# Nanobody design against an SCP domain-containing protein from Mesangiospermae

Target sequence (possibly one domain of the protein): MDTSLLIRYQRDKKSCQFADMSSTKYGMNQLWASGIPVTPQAAVESWVEKKKYYNNVNNTCAPHHNCGVYKQVVWRNSTEVGCAQAKCSKDHVTLIICLYYPPGNVIGQKPY

Starting nanobody, numbered sequentially along the chain: EVQLVESGGGLVQAGGSLRLSCVASGISLEGNNLAWYRQPPGNERDWVATILYTFTSAADSVKGRFTVSRDNAKNTLYLQMNSLEPEDTATYYCWDQQYRIWGQGTLVTVSS

Modelled complex:
Amino acid sequence: MDTSLLIRYQRDKKSCQFADMSSTKYGMNQLWASGIPVTPQAAVESWVEKKKYYNNVNNTCAPHHNCGVYKQVVWRNSTEVGCAQAKCSKDHVTLIICLYYPPGNVIGQKPY
Amino acid sequence: EVQLVESGGGLVQAGGSLRLSCVASGISLEGNNLAWYRQPPGNERDWVATILYTFTSAADSVKGRFTVSRDNAKNTLYLQMNSLEPEDTATYYCWDQQYRIWGQGTLVTVSS
Repeated sequence: MDTSLLIRYQRDKKSCQFADMSSTKYGMNQLWASGIPVTPQAAVESWVEKKKYYNNVNNTCAPHHNCGVYKQVVWRNSTEVGCAQAKCSKDHVTLIICLYYPPGNVIGQKPY
Repeated sequence: EVQLVESGGGLVQAGGSLRLSCVASGISLEGNNLAWYRQPPGNERDWVATILYTFTSAADSVKGRFTVSRDNAKNTLYLQMNSLEPEDTATYYCWDQQYRIWGQGTLVTVSS
């Protein structure tokens, strides 16, 4: 597993901005939270909560919801995951990023 | 179209109360990481309160006076503000961290 992207992001995080999602060989989930200490486990749990909106039979998501974060967490072919967190003192912001390899959410495919 | 629209701001005397609303359209707020921020005149936007699942947290300056809550049936985030002080004067914004969108803001003015 290559975690160098996460390490570079952690080193450059003076402002705690969302990570640049431009091209990478990984699938990515991220959570930005102010005022609540968030662990990688809690972030993953929040993404898994979207399961209740996902219909695997026809690979659809309930209207007005986004199931991509859930589908990435449970993506069968994603065999490696790496997560990191960054904190800034302003507003007690925590940024959690998880990278998945091979990437999930491939158009036309189901997570399981 | 995804939108957050704040309302409930206005002029209130010190010691008074207001309840702000943030109504979402085009997305569901259920299960999302949501926050209130405020921007005092001439100052930067500051964090006020956050709700994630059943957990809530508020900035020390408003703790005990402001309460954040969510009504999933109405797709609405609330901020109950009690014991208002002139220092609470600001434009208040809601923030959906899942979709990374801001509302347009509602002005609260607290007179002495």

All structures here are predicted, and the binding outcomes are computed from their interfaces rather than measured.

## CDR1 and CDR2 beside the target helix and Ile36

The first mutant carries E30D in CDR1 and Y53L in CDR2, and it is predicted to bind better than the starting design. The start cannot be placed on the target with confidence, so there are no old contacts to compare. Binder Asp30 now forms a salt bridge with target Lys52, hydrogen bonds to and rests against target Tyr53, and makes a backbone hydrogen bond to target Lys50. Binder Leu53 lies against Ser46 on the same target helix. Either replacement could be responsible, and both enter the running best.

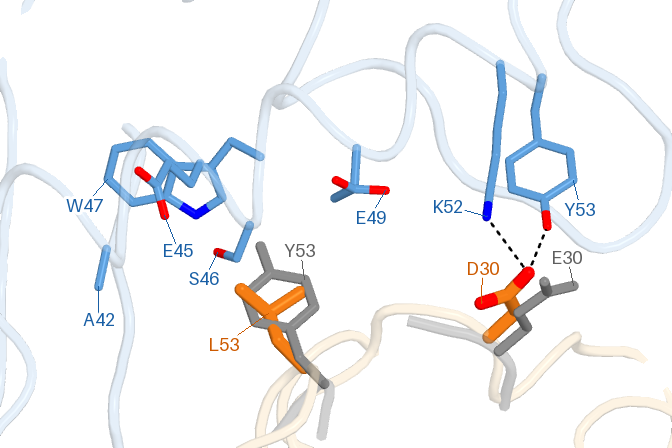
E30D and Y53L near target Ser46, Lys52 and Tyr53, with old side chains in gray, new ones in orange and target residues in blue. Each close-up shows one of several predicted models, with close polar atoms joined by dashes; the text follows the consensus of the predictions, so the two can differ.

Adding T54G and F55L in CDR2 gives a predicted gain. Binder position 54 has no stable contact as either threonine or glycine. Binder Phe55 only grazes target Ile36, whereas Leu55 settles against it, although binder Asp30 gives up its backbone hydrogen bond. Leucine may fit this aliphatic surface better than a ring, or glycine may let the loop turn more easily. Both replacements are kept.

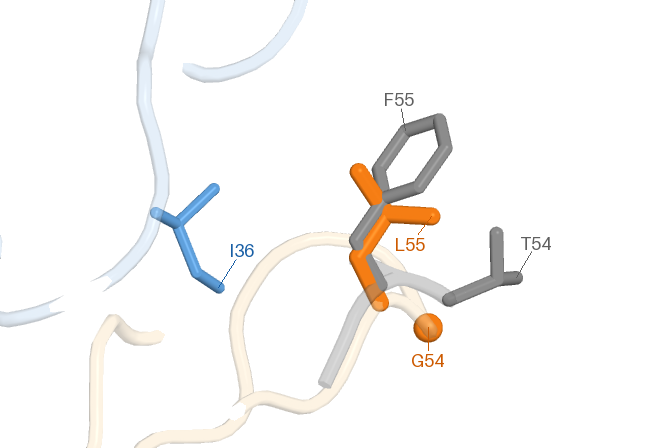
F55L and T54G beside target Ile36.

## CDR loops around target His64, Lys50, Lys52 and Phe18

With I27F in CDR1 and Y99L in CDR3, the design ranks worse than the running best. Binder position 27 makes only marginal contact with target His64 before and after. Binder Tyr99 hydrogen bonds to the backbone of that histidine, while Leu99, with no polar group on its side chain, finds no lasting partner. This loss may outweigh what appears elsewhere, including hydrogen bonds from binder Trp47 and Thr50 to target Ser34. Neither replacement is kept.

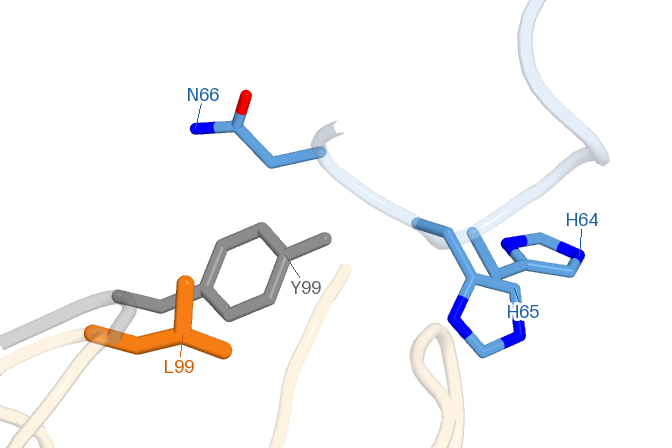
Y99L beside target His64, His65 and Asn66.

The pair D30L and L53V brings a predicted loss. Binder Leu30 cannot reproduce the aspartate's salt bridge to target Lys52 or its hydrogen bond to target Tyr53, and it only brushes these residues. Binder Val53 still meets target Ser46, as the leucine does. Removing an acid from beside a lysine is the likelier cause, though the two replacements are not separated. The extra hydrogen bonds to target Ser34 appear again, but the running best stands.

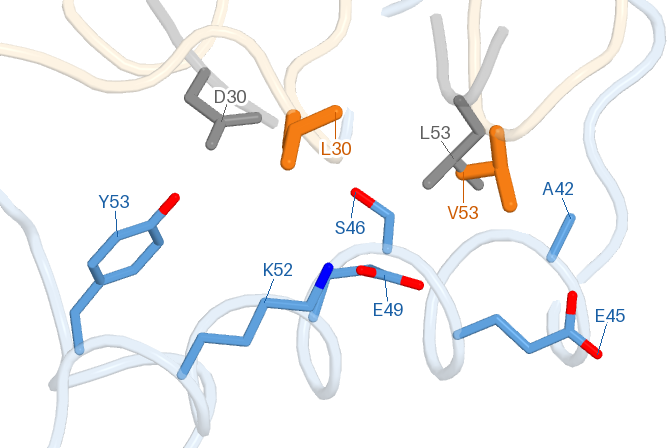
D30L and L53V near target Ser46, Glu49, Lys52 and Tyr53.

A mutant combining G31N in CDR1 with Q97V in CDR3 ranks far worse and is dropped. In the running best, binder Gly31 sits just within reach of target Lys50, and binder Gln97 lies against the rings of target Phe18 and Trp32. The mutant has no reliable placement, so its contacts cannot be read. A side chain at position 31 might crowd the helix, or the short, branched valine might fail to reach the aromatic patch.

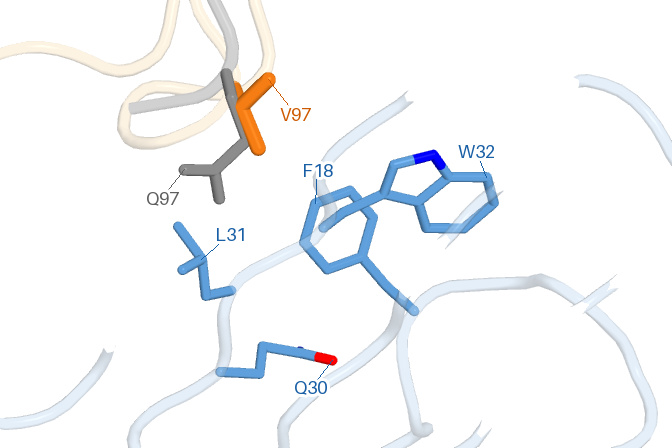
Q97V with target Phe18, Gln30, Leu31 and Trp32.

The neighbouring CDR1 replacements N32T and N33E give a design predicted to bind worse. Binder Asn32 hydrogen bonds to target Lys50, a contact that Thr32 loses. Binder Glu33 trades the asparagine's hydrogen bond to the backbone of target Trp32 for contact with target Ala33 and a hydrogen bond to target Ser34. Target Lys50 finds other partners in binder Gln98 and the Asp30 backbone, while binder Tyr99 lets go of target His64. The new polar network apparently does not make up for the old one, and the pair is discarded.

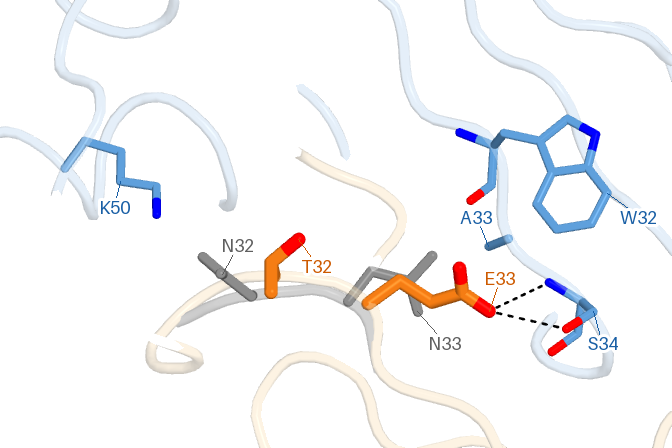
N33E and N32T near target Trp32, Ala33, Ser34 and Lys50.

T50N in CDR2 together with Q97E produces a large predicted loss. Binder Thr50 normally hydrogen bonds to the backbone of target Ser34 and leans on target Ile36, while binder Gln97 covers target Phe18 and Trp32. The mutant's position on the target is too uncertain to interpret. Glutamate has nearly the shape of glutamine, so burying its charge against aromatic rings is one possible cost, and losing the threonine's hydroxyl and methyl groups is another. The running best is unchanged.

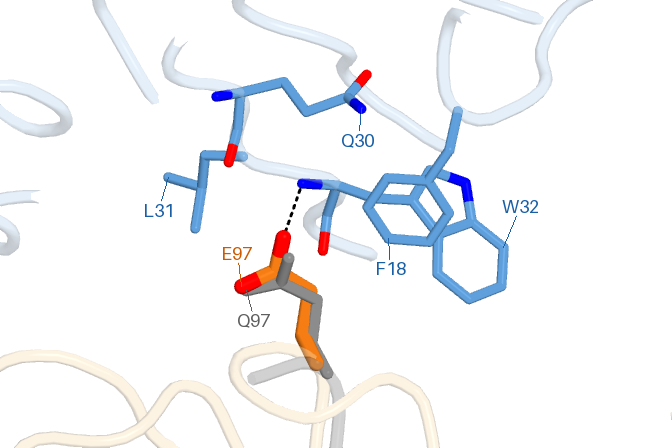
Q97E beside target Phe18, Gln30, Leu31 and Trp32.

Introducing tyrosines through D30Y and R100Y makes the design rank far worse. The replacements remove the acid that pairs with target Lys52 and bonds to target Tyr53, along with the CDR3 arginine that lies against target Phe18. No dependable binding mode emerges, so the contacts cannot show which matters more. A loss on removing binder Asp30 would agree with the D30L mutant. Neither tyrosine is carried forward.

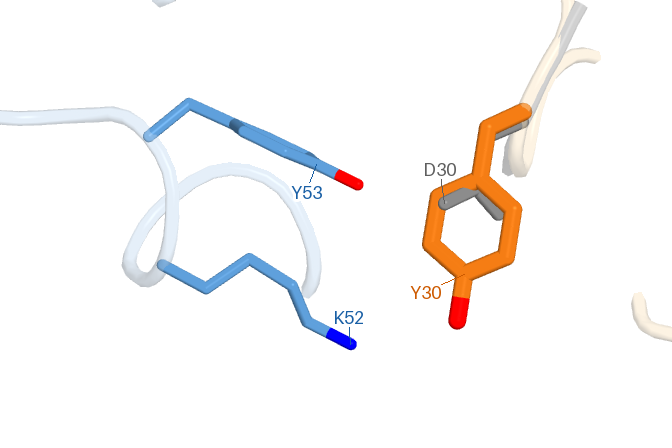
D30Y next to target Lys52 and Tyr53.

## The target strand and the surface between Lys50 and Val69

The mutant with N33V in CDR1 and Q98F in CDR3 is predicted to bind far better. Binder Val33 gives up the asparagine's hydrogen bond to the backbone of target Trp32 and instead nestles against Leu31 and Ala33 of the target strand. Binder Gln98 hardly reaches target Lys50 and Asn66, whereas Phe98 presses against both and against target Val69. Binder Gln97 also gains contact with target Leu31, and binder Tyr99 with target Asn66.

Several polar links disappear, including a salt bridge from binder Asp46 to target Lys90 and hydrogen bonds to target Asp91 and His64. Burying nonpolar surface here seems to be worth more than those links, although the gain cannot be divided between the replacements. Both join the running best.

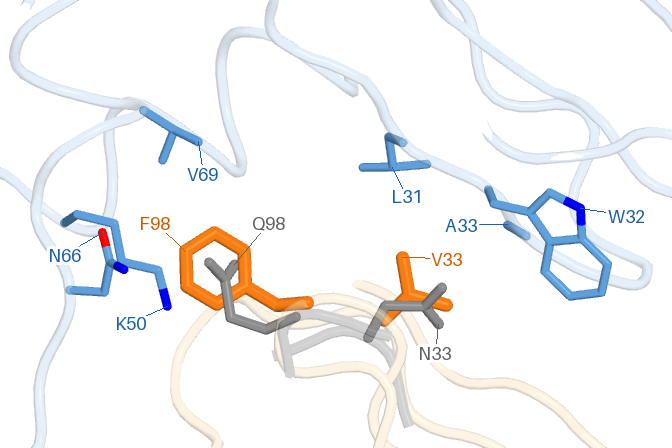
N33V and Q98F among target Leu31, Trp32, Ala33, Lys50, Asn66 and Val69.

A large predicted loss follows from L52F in CDR2 with Q97L. Binder Phe52 keeps the leucine's contact with target Val38 and extends to target Leu31 and Ser46. Binder Leu97 meets target Phe18, Leu31 and Trp32 just as the glutamine does, and binder Tyr99 loses its packing against target Asn66. These contacts do not explain so large a drop. The ring may crowd the interface, or the glutamine's amide may matter in a way they do not reveal. The pair is set aside.

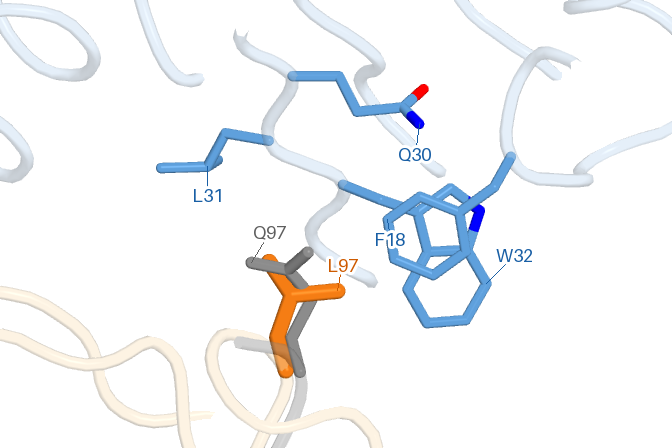
Q97L with target Phe18, Gln30, Leu31 and Trp32.

Within CDR3, F98V and R100L together rank far worse than the running best. Binder Leu100 preserves the arginine's contact with target Phe18. Binder Val98, however, only skims target Asn66, where the phenylalanine spans target Lys50, Asn66 and Val69. Binder Tyr99 also loses a hydrogen bond to the backbone of target Asn66. This suggests that position 98 needs reach as well as nonpolar character, though the lost arginine may contribute. Neither replacement is retained.

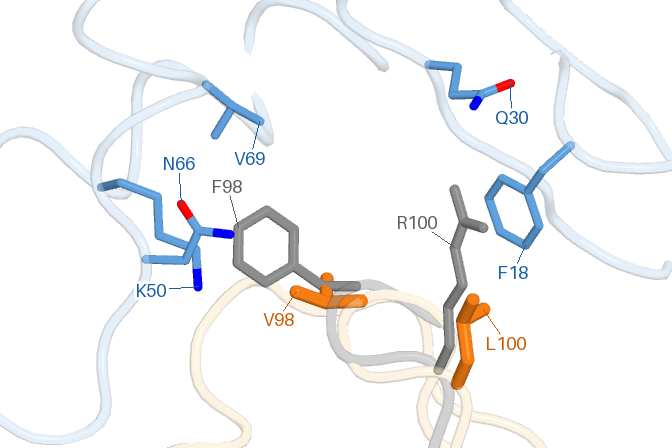
F98V and R100L near target Phe18, Lys50, Asn66 and Val69.

## The target loop at Gly35, with Phe18 and Lys50

Combining S57G in CDR2 with R100P yields a predicted loss. Binder Ser57 sits against target Gly35 and hydrogen bonds to its backbone, while Gly57 keeps only faint contact with that loop. Binder Pro100 loses the arginine's hold on target Phe18 and may also constrain the CDR3 backbone. Other contacts shift too, with binder Ser28 moving from target His64 and His65 to target Tyr53, and binder Leu55 leaving target Ile36. The mutant is not carried forward.

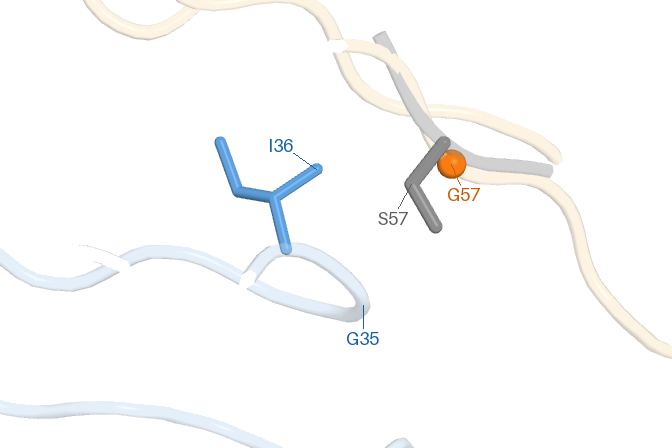
S57G beside target Gly35 and Ile36.

When S57G is paired with N32D in CDR1, the design ranks better. Binder Gly57 again loses the serine's hydrogen bond, but binder Asp32 turns the asparagine's hydrogen bond with target Lys50 into a salt bridge. Binder Val2 and Ile27 come to rest on target His64, replacing backbone hydrogen bonds from binder Gly26 and Ser28, and Ser28 bonds to target Tyr53.

Aspartate keeps the shape of asparagine and adds a complementary charge, which makes it a plausible source of the gain. S57G occurs in both a loss and a gain, so its own effect is unresolved. Both replacements pass into the running best.

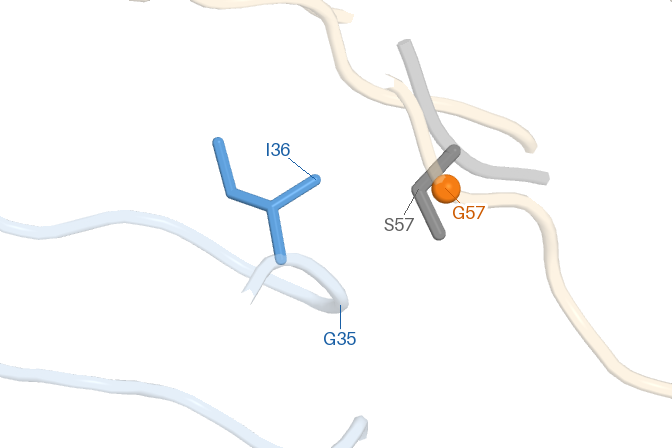
S57G, from the mutant that also carries N32D, with target Gly35 and Ile36.

## Target Leu31, Ala33 and Val69

The mutant carrying V33S and F98E is predicted to bind far worse. Binder Ser33 hydrogen bonds to the backbone of target Trp32, as the original asparagine does, but gives up the valine's fit against target Leu31 and Ala33. Binder Glu98 makes only glancing contact with target Lys50 and Asn66, forms no salt bridge with the lysine, and no longer reaches target Val69. Loss of nonpolar burial is the likely explanation, and the running best stays as it is.

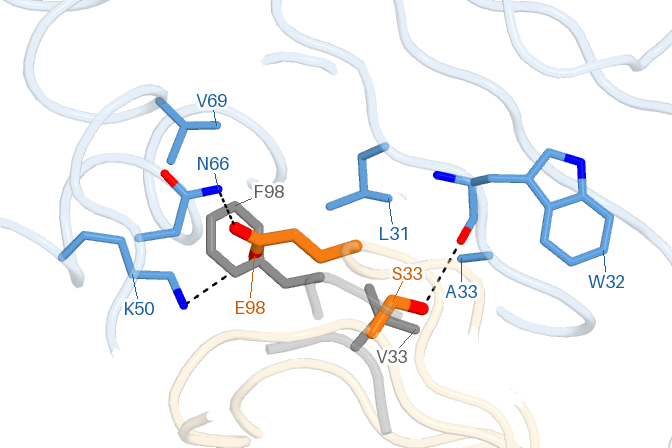
F98E and V33S among target Leu31, Trp32, Ala33, Lys50, Asn66 and Val69.

V33Y with G57N results in a large predicted loss. Binder Tyr33 keeps contact with target Ala33 and hydrogen bonds to the backbone of target Ser34, but it leaves target Leu31. Binder Asn57 restores the hydrogen bond and close contact with target Gly35 that glycine lacks, while binder Val2 and Ile27 come away from target His64. Because position 57 gains contacts, the likelier problem is a tyrosine too bulky for the valine's site. Neither replacement is adopted.

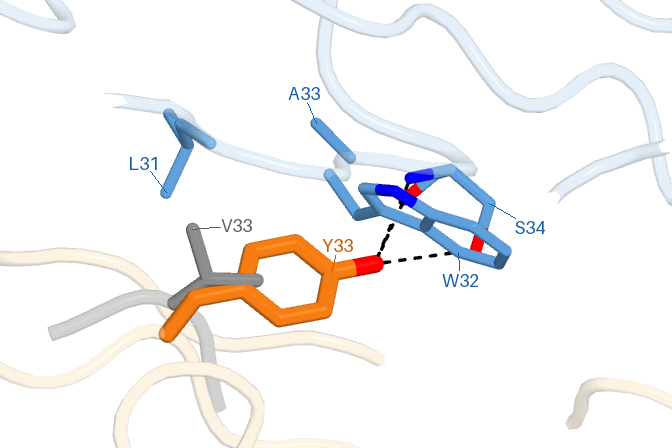
V33Y against target Leu31, Trp32, Ala33 and Ser34.

Pairing V33A with F98E gives a design that ranks far worse. Binder Ala33 is nonpolar but scarcely reaches the target strand on which the valine rests. Binder Glu98 hydrogen bonds to target Asn66 this time, in place of the phenylalanine's broad contact, and binder Ser28 and Gly31 lose backbone hydrogen bonds to the target. The glutamate is shared with the V33S mutant and could account for much of both losses, so the cost of shrinking position 33 remains uncertain. This pair is also dropped.

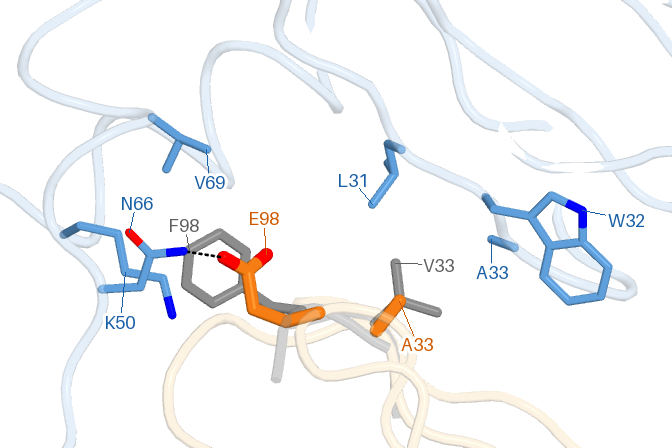
F98E and V33A near target Leu31, Trp32, Ala33, Lys50, Asn66 and Val69.

## The target histidine loop and Ile36

With I27A in CDR1 and T56F in CDR2, predicted binding is essentially unchanged. Binder Ile27 lies against target His64, and Ala27 meets the neighbouring His65 instead. Binder position 56 only grazes target Ile36 as either threonine or phenylalanine, and binder Leu52 loses its contact with that residue. Both positions appear tolerant, unless opposing effects cancel. The running best keeps Ile27 and Thr56.

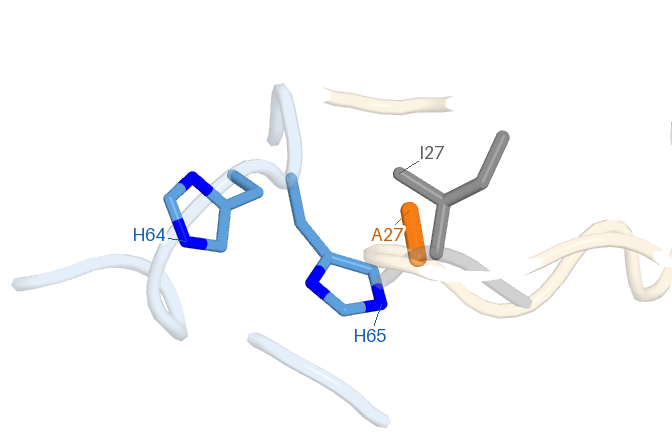
I27A beside target His64 and His65.

## The whole interface

The overall best design is the one reached with N32D and S57G. It carries E30D, N32D, N33V, Y53L, T54G, F55L, S57G and Q98F, ranks far better than the start, and has a confidently predicted interface.

Final sequence: EVQLVESGGGLVQAGGSLRLSCVASGISLDGDVLAWYRQPPGNERDWVATILLGLTGAADSVKGRFTVSRDNAKNTLYLQMNSLEPEDTATYYCWDQFYRIWGQGTLVTVSS

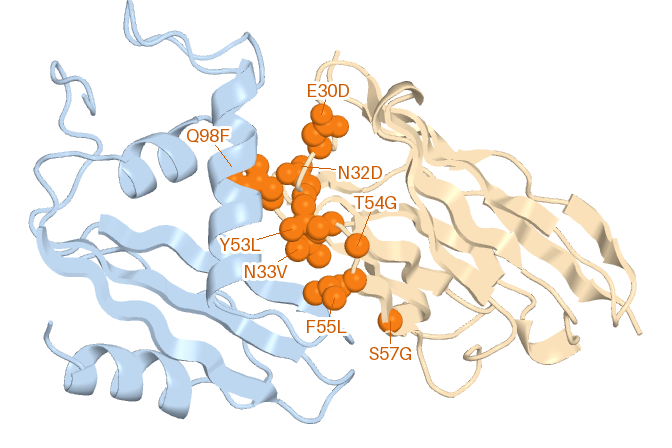
The whole final complex, with the target in pale blue, the binder in pale orange and side chains that differ from the start as orange spheres.

The predictions favor a closely fitted nonpolar centre. Binder position 33 does best with a compact, branched valine against target Leu31 and Ala33, and position 98 with an aromatic ring that spans target Lys50, Asn66 and Val69. Nearby, binder Trp95, Gln97 and Arg100 cover the aromatic patch of target Trp32 and Phe18, and binder Leu52 lies on target Leu31, Ile36 and Val38.

Around this centre, they favor short acids at binder positions 30 and 32, paired with target Lys52 and Lys50 respectively, even though Asp30 also sits near the like charge of target Glu49. Binder Thr50 and Tyr99 combine close contact with hydrogen bonds to the target backbone at Ser34 and Asn66. Binder positions 27 and 56 seem to leave room for variation.

Because every mutant changes a pair of residues, what to avoid at any single position is an inference. The predictions disfavor removing binder Asp30, placing a polar, very small or bulky side chain at 33, and putting a small or acidic one at 98. They also argue for keeping binder Gln97, since mutants with valine, glutamate or leucine there are all predicted to bind far worse.